Researcher: One feature of this target stands out: its chain ends in a phenylalanine, and that ring sits in the middle of the site. The target is a PD(D/E)XK endonuclease domain-containing protein from Natrialbaceae, and the binder is a nanobody. Both are numbered straight along the chain, with no antibody scheme.
Target: MPSHKSNKFGTAVEKRVVDKYRLELSRSPWHDALMQNGKPVEIKSTRLEHADGEAGNFKIYEKYHRKLRRHDGYYVFGVYRPSPFKILKLKRKHSSQLPRLSWHGGGSHRGTQQAKVSIGAIF
Starting nanobody: QVQLVESGGGLVQTGGSLRLSCAASGRTDIIKIVGWFRQAPGKEREFVSSIDLVFDVTFYANSVKGRFTISRDNAKNTVYLQMNSLKAEDTAVYYCAAIVSLNVNPRKAKYYNYWGQGTQVTVSS

Co-folded model of the target and the binder:
Amino acid sequence: MPSHKSNKFGTAVEKRVVDKYRLELSRSPWHDALMQNGKPVEIKSTRLEHADGEAGNFKIYEKYHRKLRRHDGYYVFGVYRPSPFKILKLKRKHSSQLPRLSWHGGGSHRGTQQAKVSIGAIF
Amino acid sequence: QVQLVESGGGLVQTGGSLRLSCAASGRTDIIKIVGWFRQAPGKEREFVSSIDLVFDVTFYANSVKGRFTISRDNAKNTVYLQMNSLKAEDTAVYYCAAIVSLNVNPRKAKYYNYWGQGTQVTVSS
């Protein structure tokens, strides 16, 4: 299953990404959209900083990442500011071009490990 | 490998304006964030303002919001602090500083890798 876009900011970033990269929404367990050439795309977003000044980060799930890799897929990463809302920057990366991921267990999300990826590692 | 030089300090009356400049040289390509801090006699250095050069986002201390504006001129590798409606409490040595990494709180002096030597701003009635 793809990650849920449970808040208005994630939904807004998704819409902008779809428009900018001319994607077609096509939800499945491991991606959110397709490129025009049929390659799968997973859309990830985070805020630049939280209210306490801590930086945002992206969360990547191992099971879905490996499937995206097997299908030669892409991520689109977005960074936004919630107040006033603004999408600050977007970046598309091939799934093979992520920094080294440190997998952590213990999440209940579909029995898969996860990694936190810093904004600086992407941008 | 980065040098920062402040200029534009001086004496100004309450209600007046001043524009500080922070000229960067050396490895300016690695600079991610430029910030301004100030220190009054007997006080700790405090955050004033910063600009994130990657995401084009500005930050301000509450005490200066609405009065100070941070901006940049990339062609000149210079960041400016426009200070309007100056008050006596703005009197301080102003320091320019730079961060070369992301994912840090730009309001905290400890994350700034390079510092200028400071420029005095004095606000009198």
What holds the two together at the outset?

Modeller: Target Phe123 lies in a greasy patch with Leu48, Val79, Leu88 and Ile119, and binder Phe55, in CDR2, packs into it beside Lys89. Nearby, binder Arg107, in CDR3, forms a salt bridge with target Glu49. Every pose and every verdict here comes from a model that predicts structures and judges the interface, not from an experiment.

Researcher: Take a CDR2 candidate first, V54Q/V57N. In the parent sequence, meaning the best design so far, Val54 makes a backbone hydrogen bond to target Lys89, and Val57 packs on Leu48 and Leu88. What do two polar side chains do there?

Modeller: Predicted binding is far weaker, and the parent sequence stays. The model no longer settles on a reliable pose, so no new contacts can be read. Asn57 probably suits the two leucines poorly because it is polar, but the pair can't be separated.

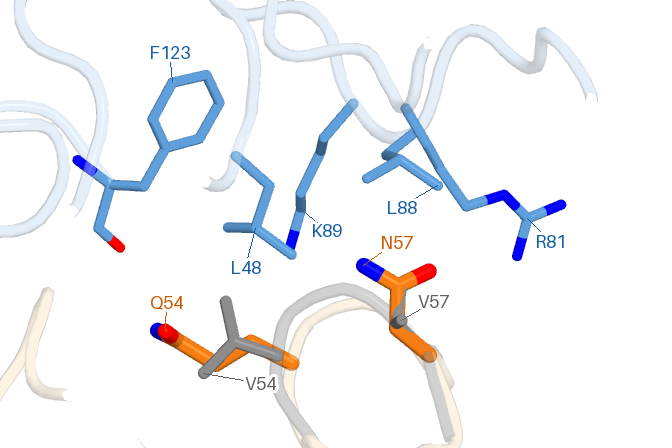
V54Q/V57N with the old side chains in gray, the new ones in orange and target residues, including Leu88 and Lys89, in blue, laid onto the earlier design's pose. Dashes in these pictures mark polar contacts in a single prediction; the text goes by what most predictions agree on, which may be fewer bonds.

Researcher: Next is N103D in CDR3. Asn103 packs on target Ala55, Ser118 and Ile119, and its side chain hydrogen-bonds to Ser118 and to the backbone of Ile119 and Gly120. Does a carboxylate serve as well as the amide?

Modeller: The calculation strongly disfavors it, and the parent sequence is unchanged. The placement becomes unreliable. The swap adds a negative charge at almost the same size, but without a trusted pose the contacts can't say why that matters.

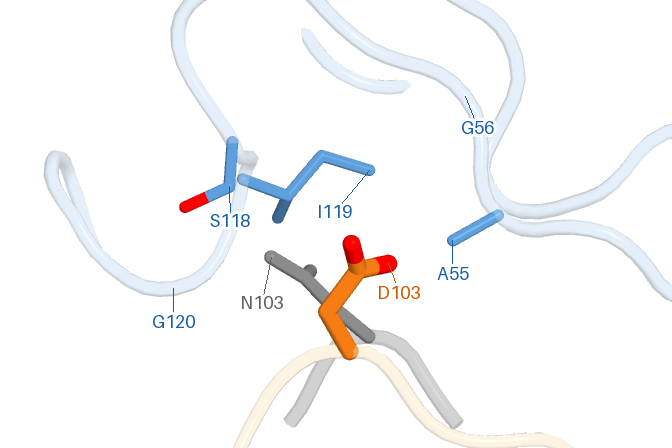
N103D near target Ser118, Ile119 and Gly120, laid onto the earlier design's pose.

Researcher: What about F55W? Phe55 is the residue packed against Leu48, Val79, Leu88, Lys89, Ile119 and Phe123, and Trp is a larger aromatic.

Modeller: The modelled interaction gets much weaker, so Phe55 stays in the parent sequence. The model can't place this candidate with any certainty. Since Trp is also aromatic and largely hydrophobic, its extra size is the likelier problem.

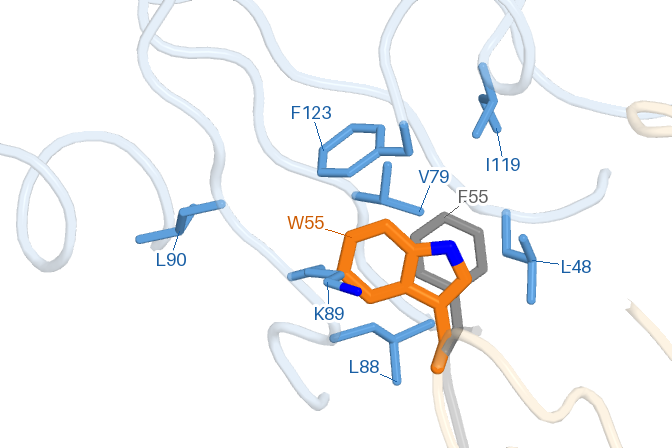
F55W among target Leu48, Leu88, Ile119 and Phe123, laid onto the earlier design's pose.

Researcher: Now P106R, in CDR3. Pro106 only grazes target Glu49. What does a long, positive side chain do in its place?

Modeller: Predicted binding is far stronger, and P106R joins the parent sequence. Arg106 forms a salt bridge with Glu49 and packs on Leu48, while Asn105 gains a hydrogen bond to Glu54. There are small losses: Val57 no longer packs on Leu48, and Asn103 drops its bond to the Ile119 backbone. The likely reason is opposite charge, a positive side chain meeting an acid.

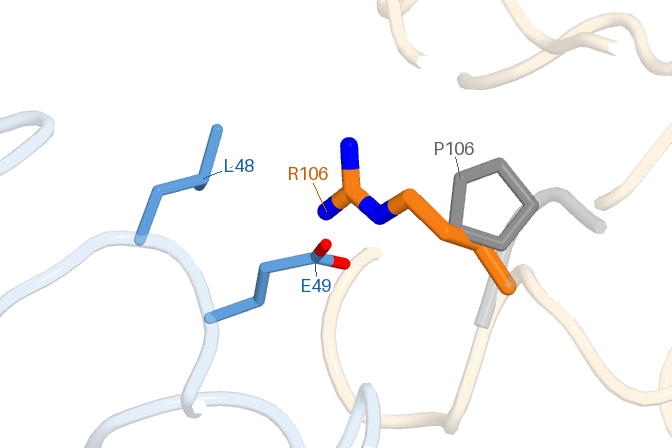
P106R beside target Leu48 and Glu49.

Researcher: With Arg106 in place, consider F55Y. Phe55 still packs across the same greasy patch, and Tyr adds just a hydroxyl.

Modeller: That candidate is heavily disfavored by the calculation, and the parent sequence keeps Phe55. Once more there is no pose to trust. A plausible cause is the polar hydroxyl, which has to go somewhere in or beside a mostly hydrophobic pocket.

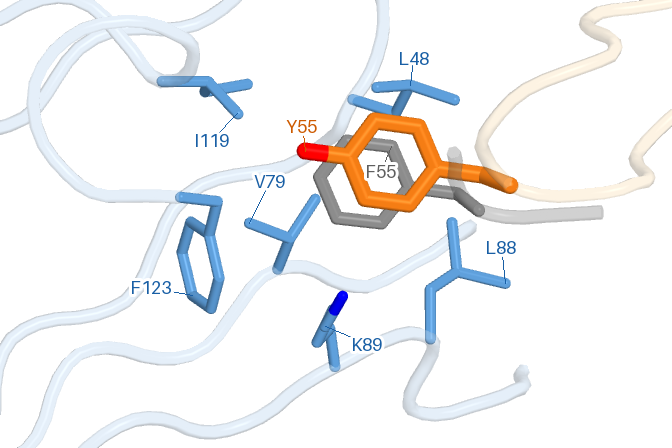
F55Y among target Val79, Leu88, Ile119 and Phe123.

Researcher: How much does the charge at 106 matter? R106Q replaces the Arg that bridges to Glu49 and packs on Leu48 with a neutral, polar side chain.

Modeller: Predicted binding is weaker, so Arg106 remains. Gln106 makes only slight contact with Glu49 and Gly53, although Val57 packs on Leu48 again. Gln has no charge to offer Glu49, which probably explains the loss.

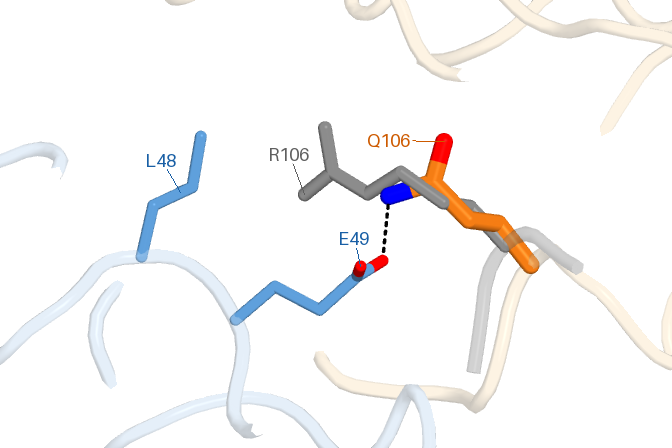
R106Q beside target Leu48 and Glu49.

Researcher: Then N103A. In the present parent sequence, Asn103 packs on Ser118, and its side chain hydrogen-bonds to Ser118 and to the Gly120 backbone.

Modeller: The interaction gets weaker in the model, and Asn103 is retained. Ala103 merely brushes Ala55 and Ser118. Its side chain can't hydrogen-bond, so the missing bonds are the natural explanation.

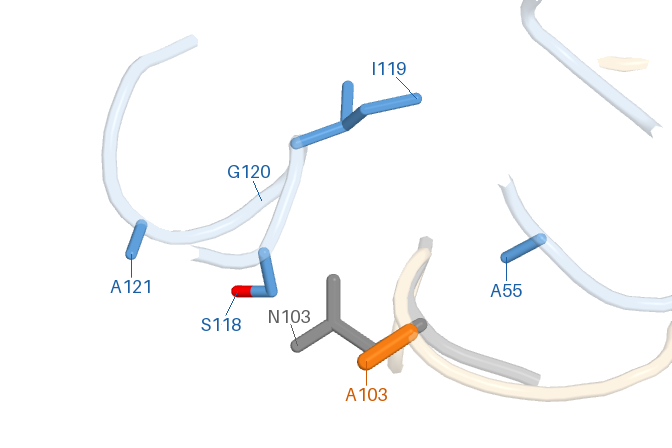
N103A near target Ala55, Ser118 and Gly120.

Researcher: Here is another CDR2 pair, F55N/F59Y. Phe55 fills the greasy patch, and Phe59 packs on target Leu48 and Glu49.

Modeller: Predicted binding drops steeply, and the parent sequence carries on as it was. The predicted placement falls apart. Asn55 puts a small, polar side chain where a hydrophobic ring was, which looks costly, but the share owed to Tyr59 is unknown.

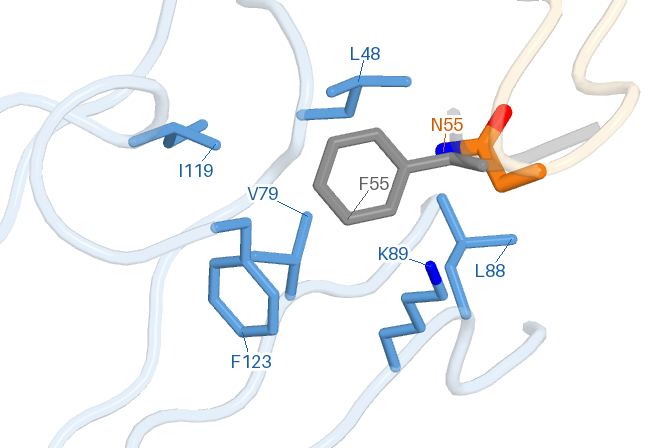
F55N among target Leu48, Leu88, Ile119 and Phe123, laid onto the earlier design's pose.

Researcher: Consider D52E/N105R. Binder Asp52, in CDR2, sits lightly near target Leu48. Asn105, in CDR3, packs on target Gly53 and Glu54, and its side chain hydrogen-bonds to Glu54 and to the backbone of the target's own Asp52.

Modeller: This one is strongly disfavored by the calculation, and neither swap is kept. The model finds no dependable pose. A positive charge might be expected to suit those target acids, so Arg105's greater bulk is a more likely difficulty than its charge, though Glu52 may contribute.

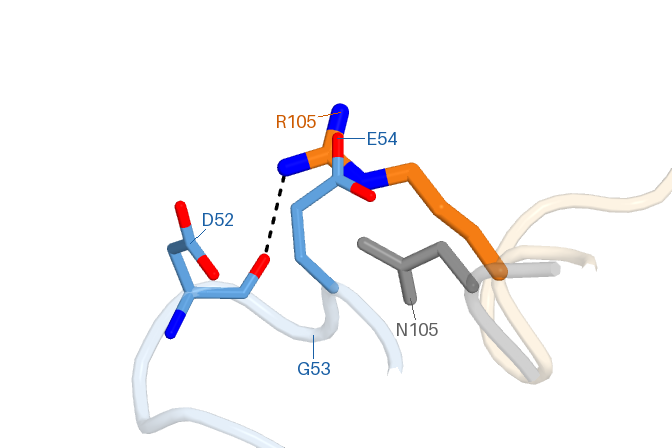
N105R near target Asp52, Gly53 and Glu54.

Researcher: And N105D, which keeps the size of Asn105 but makes it negative, against the same loop?

Modeller: The modelled interaction is weaker, and Asn105 stays. Asp105 still packs on Gly53 but loses both hydrogen bonds and its packing on Glu54. Elsewhere, Val57 picks up Leu48 as Arg106 lets go of it. Repulsion between Asp105 and the target's acids is a reasonable inference.

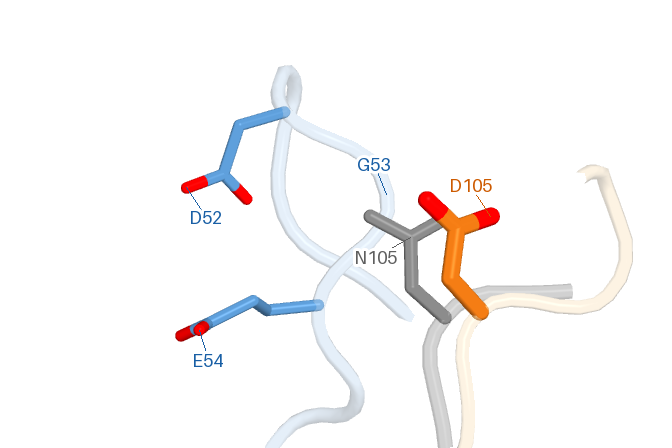
N105D near target Asp52, Gly53 and Glu54.

Researcher: Next comes F55I/N103Q. It trades the ring in the greasy patch for a smaller hydrophobic side chain, and lengthens the Asn that bonds to Ser118 and the Gly120 backbone.

Modeller: Predicted binding is about level, so the parent sequence is not replaced. Ile55 keeps Lys89, Ile119 and Phe123 but gives up Leu48, Val79 and Leu88, while Gln103 keeps only the Gly120 bond. Leu102 loses its packing on Gly120, and Arg106 loses both Leu48 and its salt bridge. In return, Val54 packs on Phe123, Val57 packs on Leu48, and Val104 gains a backbone bond to Ala55. These gains may offset the losses, and Ile55 at least stays hydrophobic.

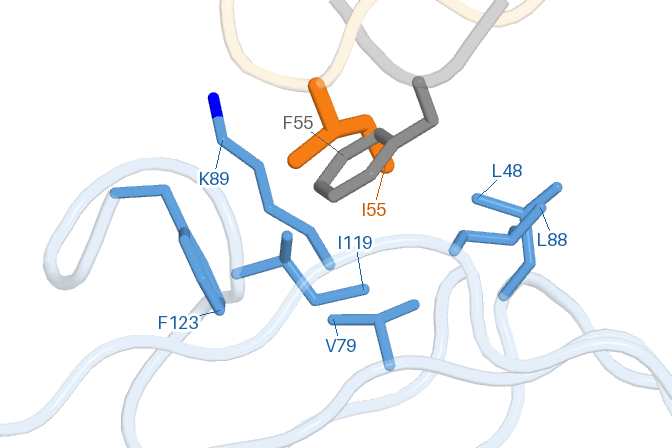
F55I among target Leu48, Lys89, Ile119 and Phe123.

Researcher: What if both arginines go, as in R106W/R107N? Each forms a salt bridge with Glu49, and Arg106 also packs on Leu48.

Modeller: The calculation turns sharply against it, and both arginines are retained. No pose holds up well enough to interpret. The candidate leaves Glu49 without either positive partner, a likely cause, though the two swaps can't be weighed separately.

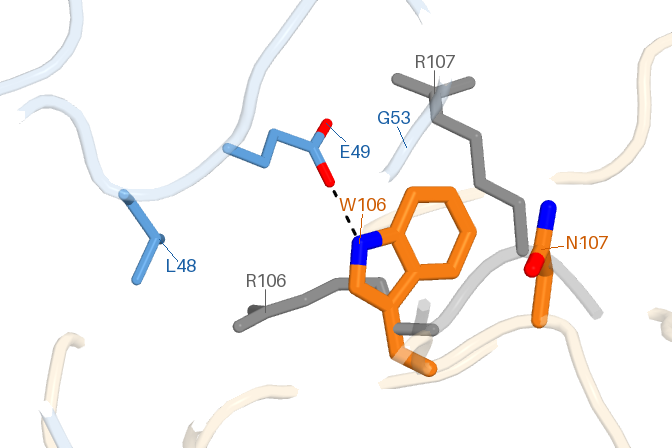
R106W/R107N beside target Leu48, Glu49 and Gly53.

Researcher: Back in CDR2, V54D leaves the backbone in place. Val54 is recorded only through its backbone hydrogen bond to Lys89. Does the side chain matter?

Modeller: It seems to, since predicted binding is weaker and Val54 stays. The bond to Lys89 survives, and Arg106 moves its packing from Leu48 to Glu49. Those contacts don't really explain the drop.

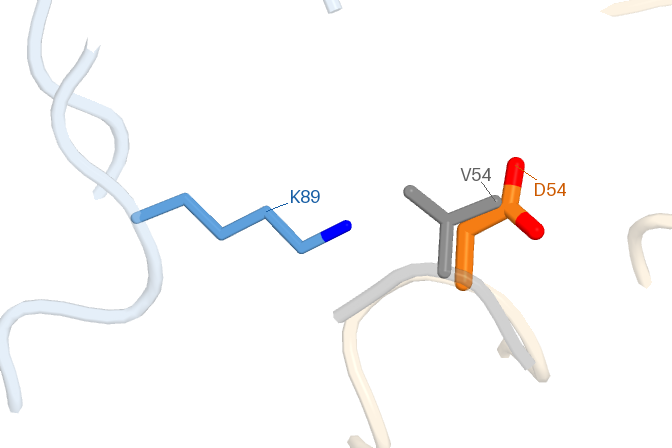
V54D beside target Lys89.

Researcher: Try R106F alone, then. It removes the salt bridge to Glu49 but could, in principle, still pack on Leu48.

Modeller: The modelled interaction gets far weaker, and Arg106 is kept. The pose is too uncertain to show what Phe106 touches. As with Gln106, the positive charge facing Glu49 is gone, and here a hydrophobic ring takes its place.

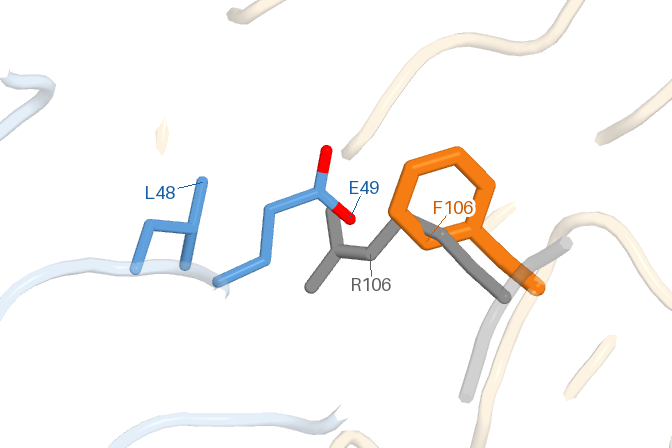
R106F beside target Leu48 and Glu49.

Researcher: V57I/V104I adds a little hydrophobic bulk at two sites. Val57 packs on Leu88, and Val104, in CDR3, lightly meets Gly53 and Ala55. Is slightly more grease useful?

Modeller: Not by this prediction: binding is weaker, and both valines stay. Ile57 keeps Leu88 and adds Arg81, while Ile104 sits just as lightly as Val104 did. The contacts give no reason for the loss.

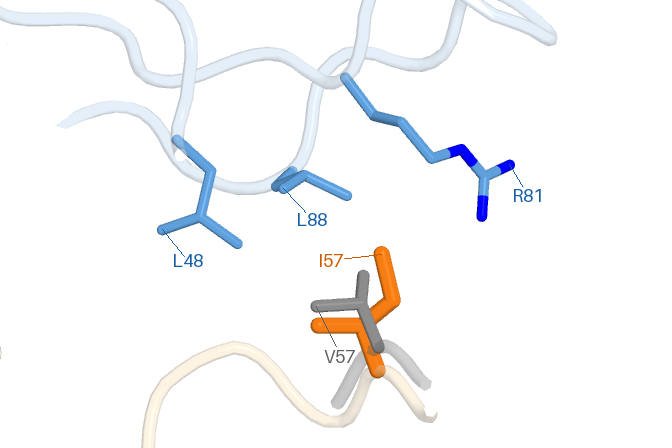
V57I near target Leu48, Arg81 and Leu88.

Researcher: D52N/N103D brings back a swap seen earlier, now with a partner and with Arg106 present. Asp52 barely meets target Leu48. Asn103 packs on Ser118 and bonds to it and to the Gly120 backbone.

Modeller: This candidate is favored by the calculation, a plain gain, and both swaps enter the parent sequence. Asp103 keeps every Asn103 contact and adds a side-chain bond to the Ile119 backbone. Arg107 gains one to the Ala51 backbone, and Val57 packs on Leu48, which Arg106 gives up. Asn52 sits as lightly as Asp52 did. Asp103 fares badly in the starting design, so its effect appears to depend on context, but nothing here shows whether Asn52, Arg106 or both make the difference.

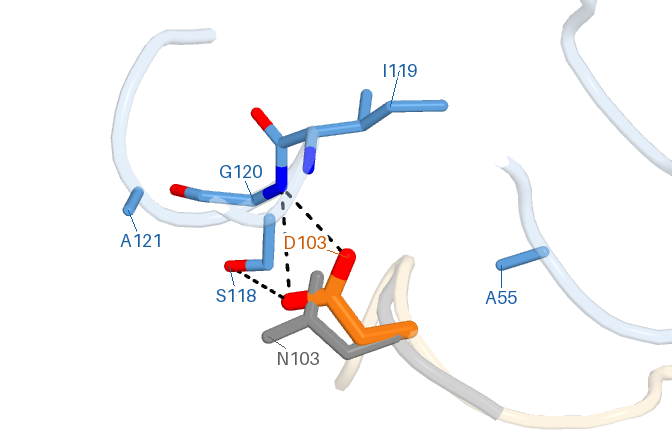
N103D near target Ser118, Ile119 and Gly120.

Researcher: Does that new context also change the answer for F55W? Phe55 still packs on Leu48, Val79, Leu88, Lys89, Ile119 and Phe123.

Modeller: No, predicted binding is again far weaker, and Phe55 remains. The model can't position the Trp candidate reliably in this background either, which fits the idea that the indole is too large.

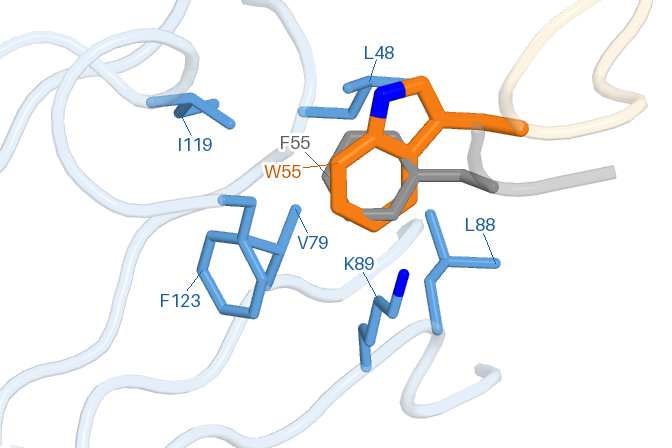
F55W among target Leu48, Leu88, Ile119 and Phe123.

Researcher: And L102F/R107H, in CDR3? Leu102 packs on Gly120. Arg107 bridges to Glu49, bonds to the Ala51 backbone and packs on Gly53.

Modeller: The calculation disfavors it by a wide margin, and the parent sequence stands. Phe102 packs on Ile119 as well as Gly120, but His107 has no lasting contact with the target, and Asn105 no longer packs on Glu54. His is shorter than Arg and often neutral, so the lost grip on Glu49 is the likelier cause, though Phe102 isn't tested alone.

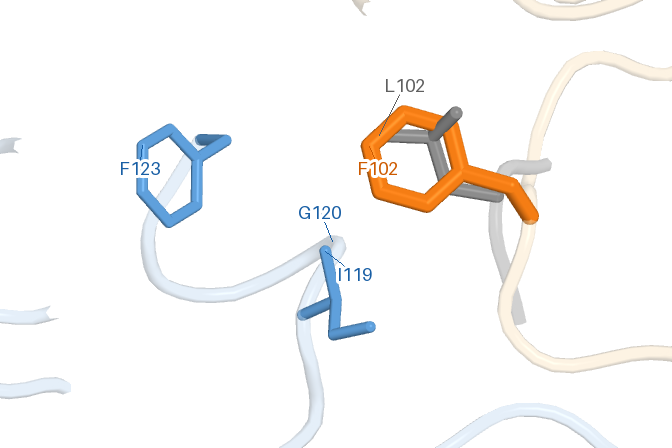
L102F near target Ile119, Gly120 and Phe123.

Researcher: Which design stands as the overall best?

Modeller: The one carrying P106R, D52N and N103D, with predicted binding far stronger than the starting design's.
Best design: QVQLVESGGGLVQTGGSLRLSCAASGRTDIIKIVGWFRQAPGKEREFVSSINLVFDVTFYANSVKGRFTISRDNAKNTVYLQMNSLKAEDTAVYYCAAIVSLDVNRRKAKYYNYWGQGTQVTVSS

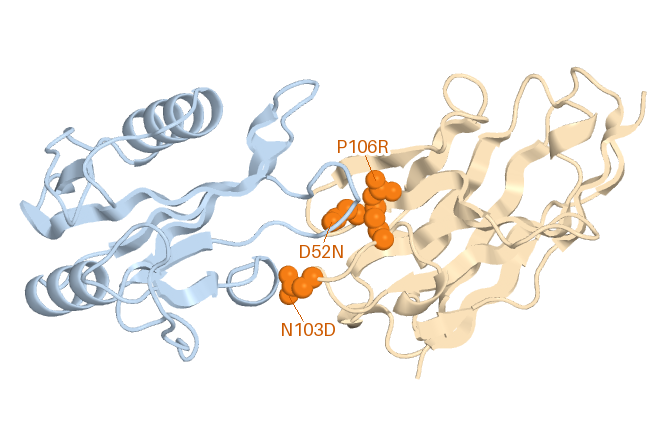
The whole complex, with the target in pale blue, the binder in pale orange and the side chains that differ from the start as orange spheres.

Researcher: So what does this target want from a binder?

Modeller: The predictions favor a hydrophobic side chain of the right size at 55, facing Phe123 and its neighbors. Phe serves well, and Ile holds level alongside N103Q, while Trp, Tyr and the pair containing Asn all do badly. Beside it, Val is the best choice seen at 54 and 57, although some of those losses come from paired swaps.

Glu49 calls for positive charge. Arg at 106 outperforms Pro, Gln and Phe, and Arg at 107 looks valuable too, though it is only ever replaced along with another residue. At 105, facing the acidic loop, a neutral Asn is favored: Asp is weaker, and Arg fails in a pair. Position 103 needs a side chain that can hydrogen-bond near Ser118 and Gly120. Ala is weaker there, and Asp is favored only alongside Asn52 and Arg106.

The things to avoid are extra bulk or polarity in the greasy patch, negative charge near Glu54, and loss of the arginines facing Glu49.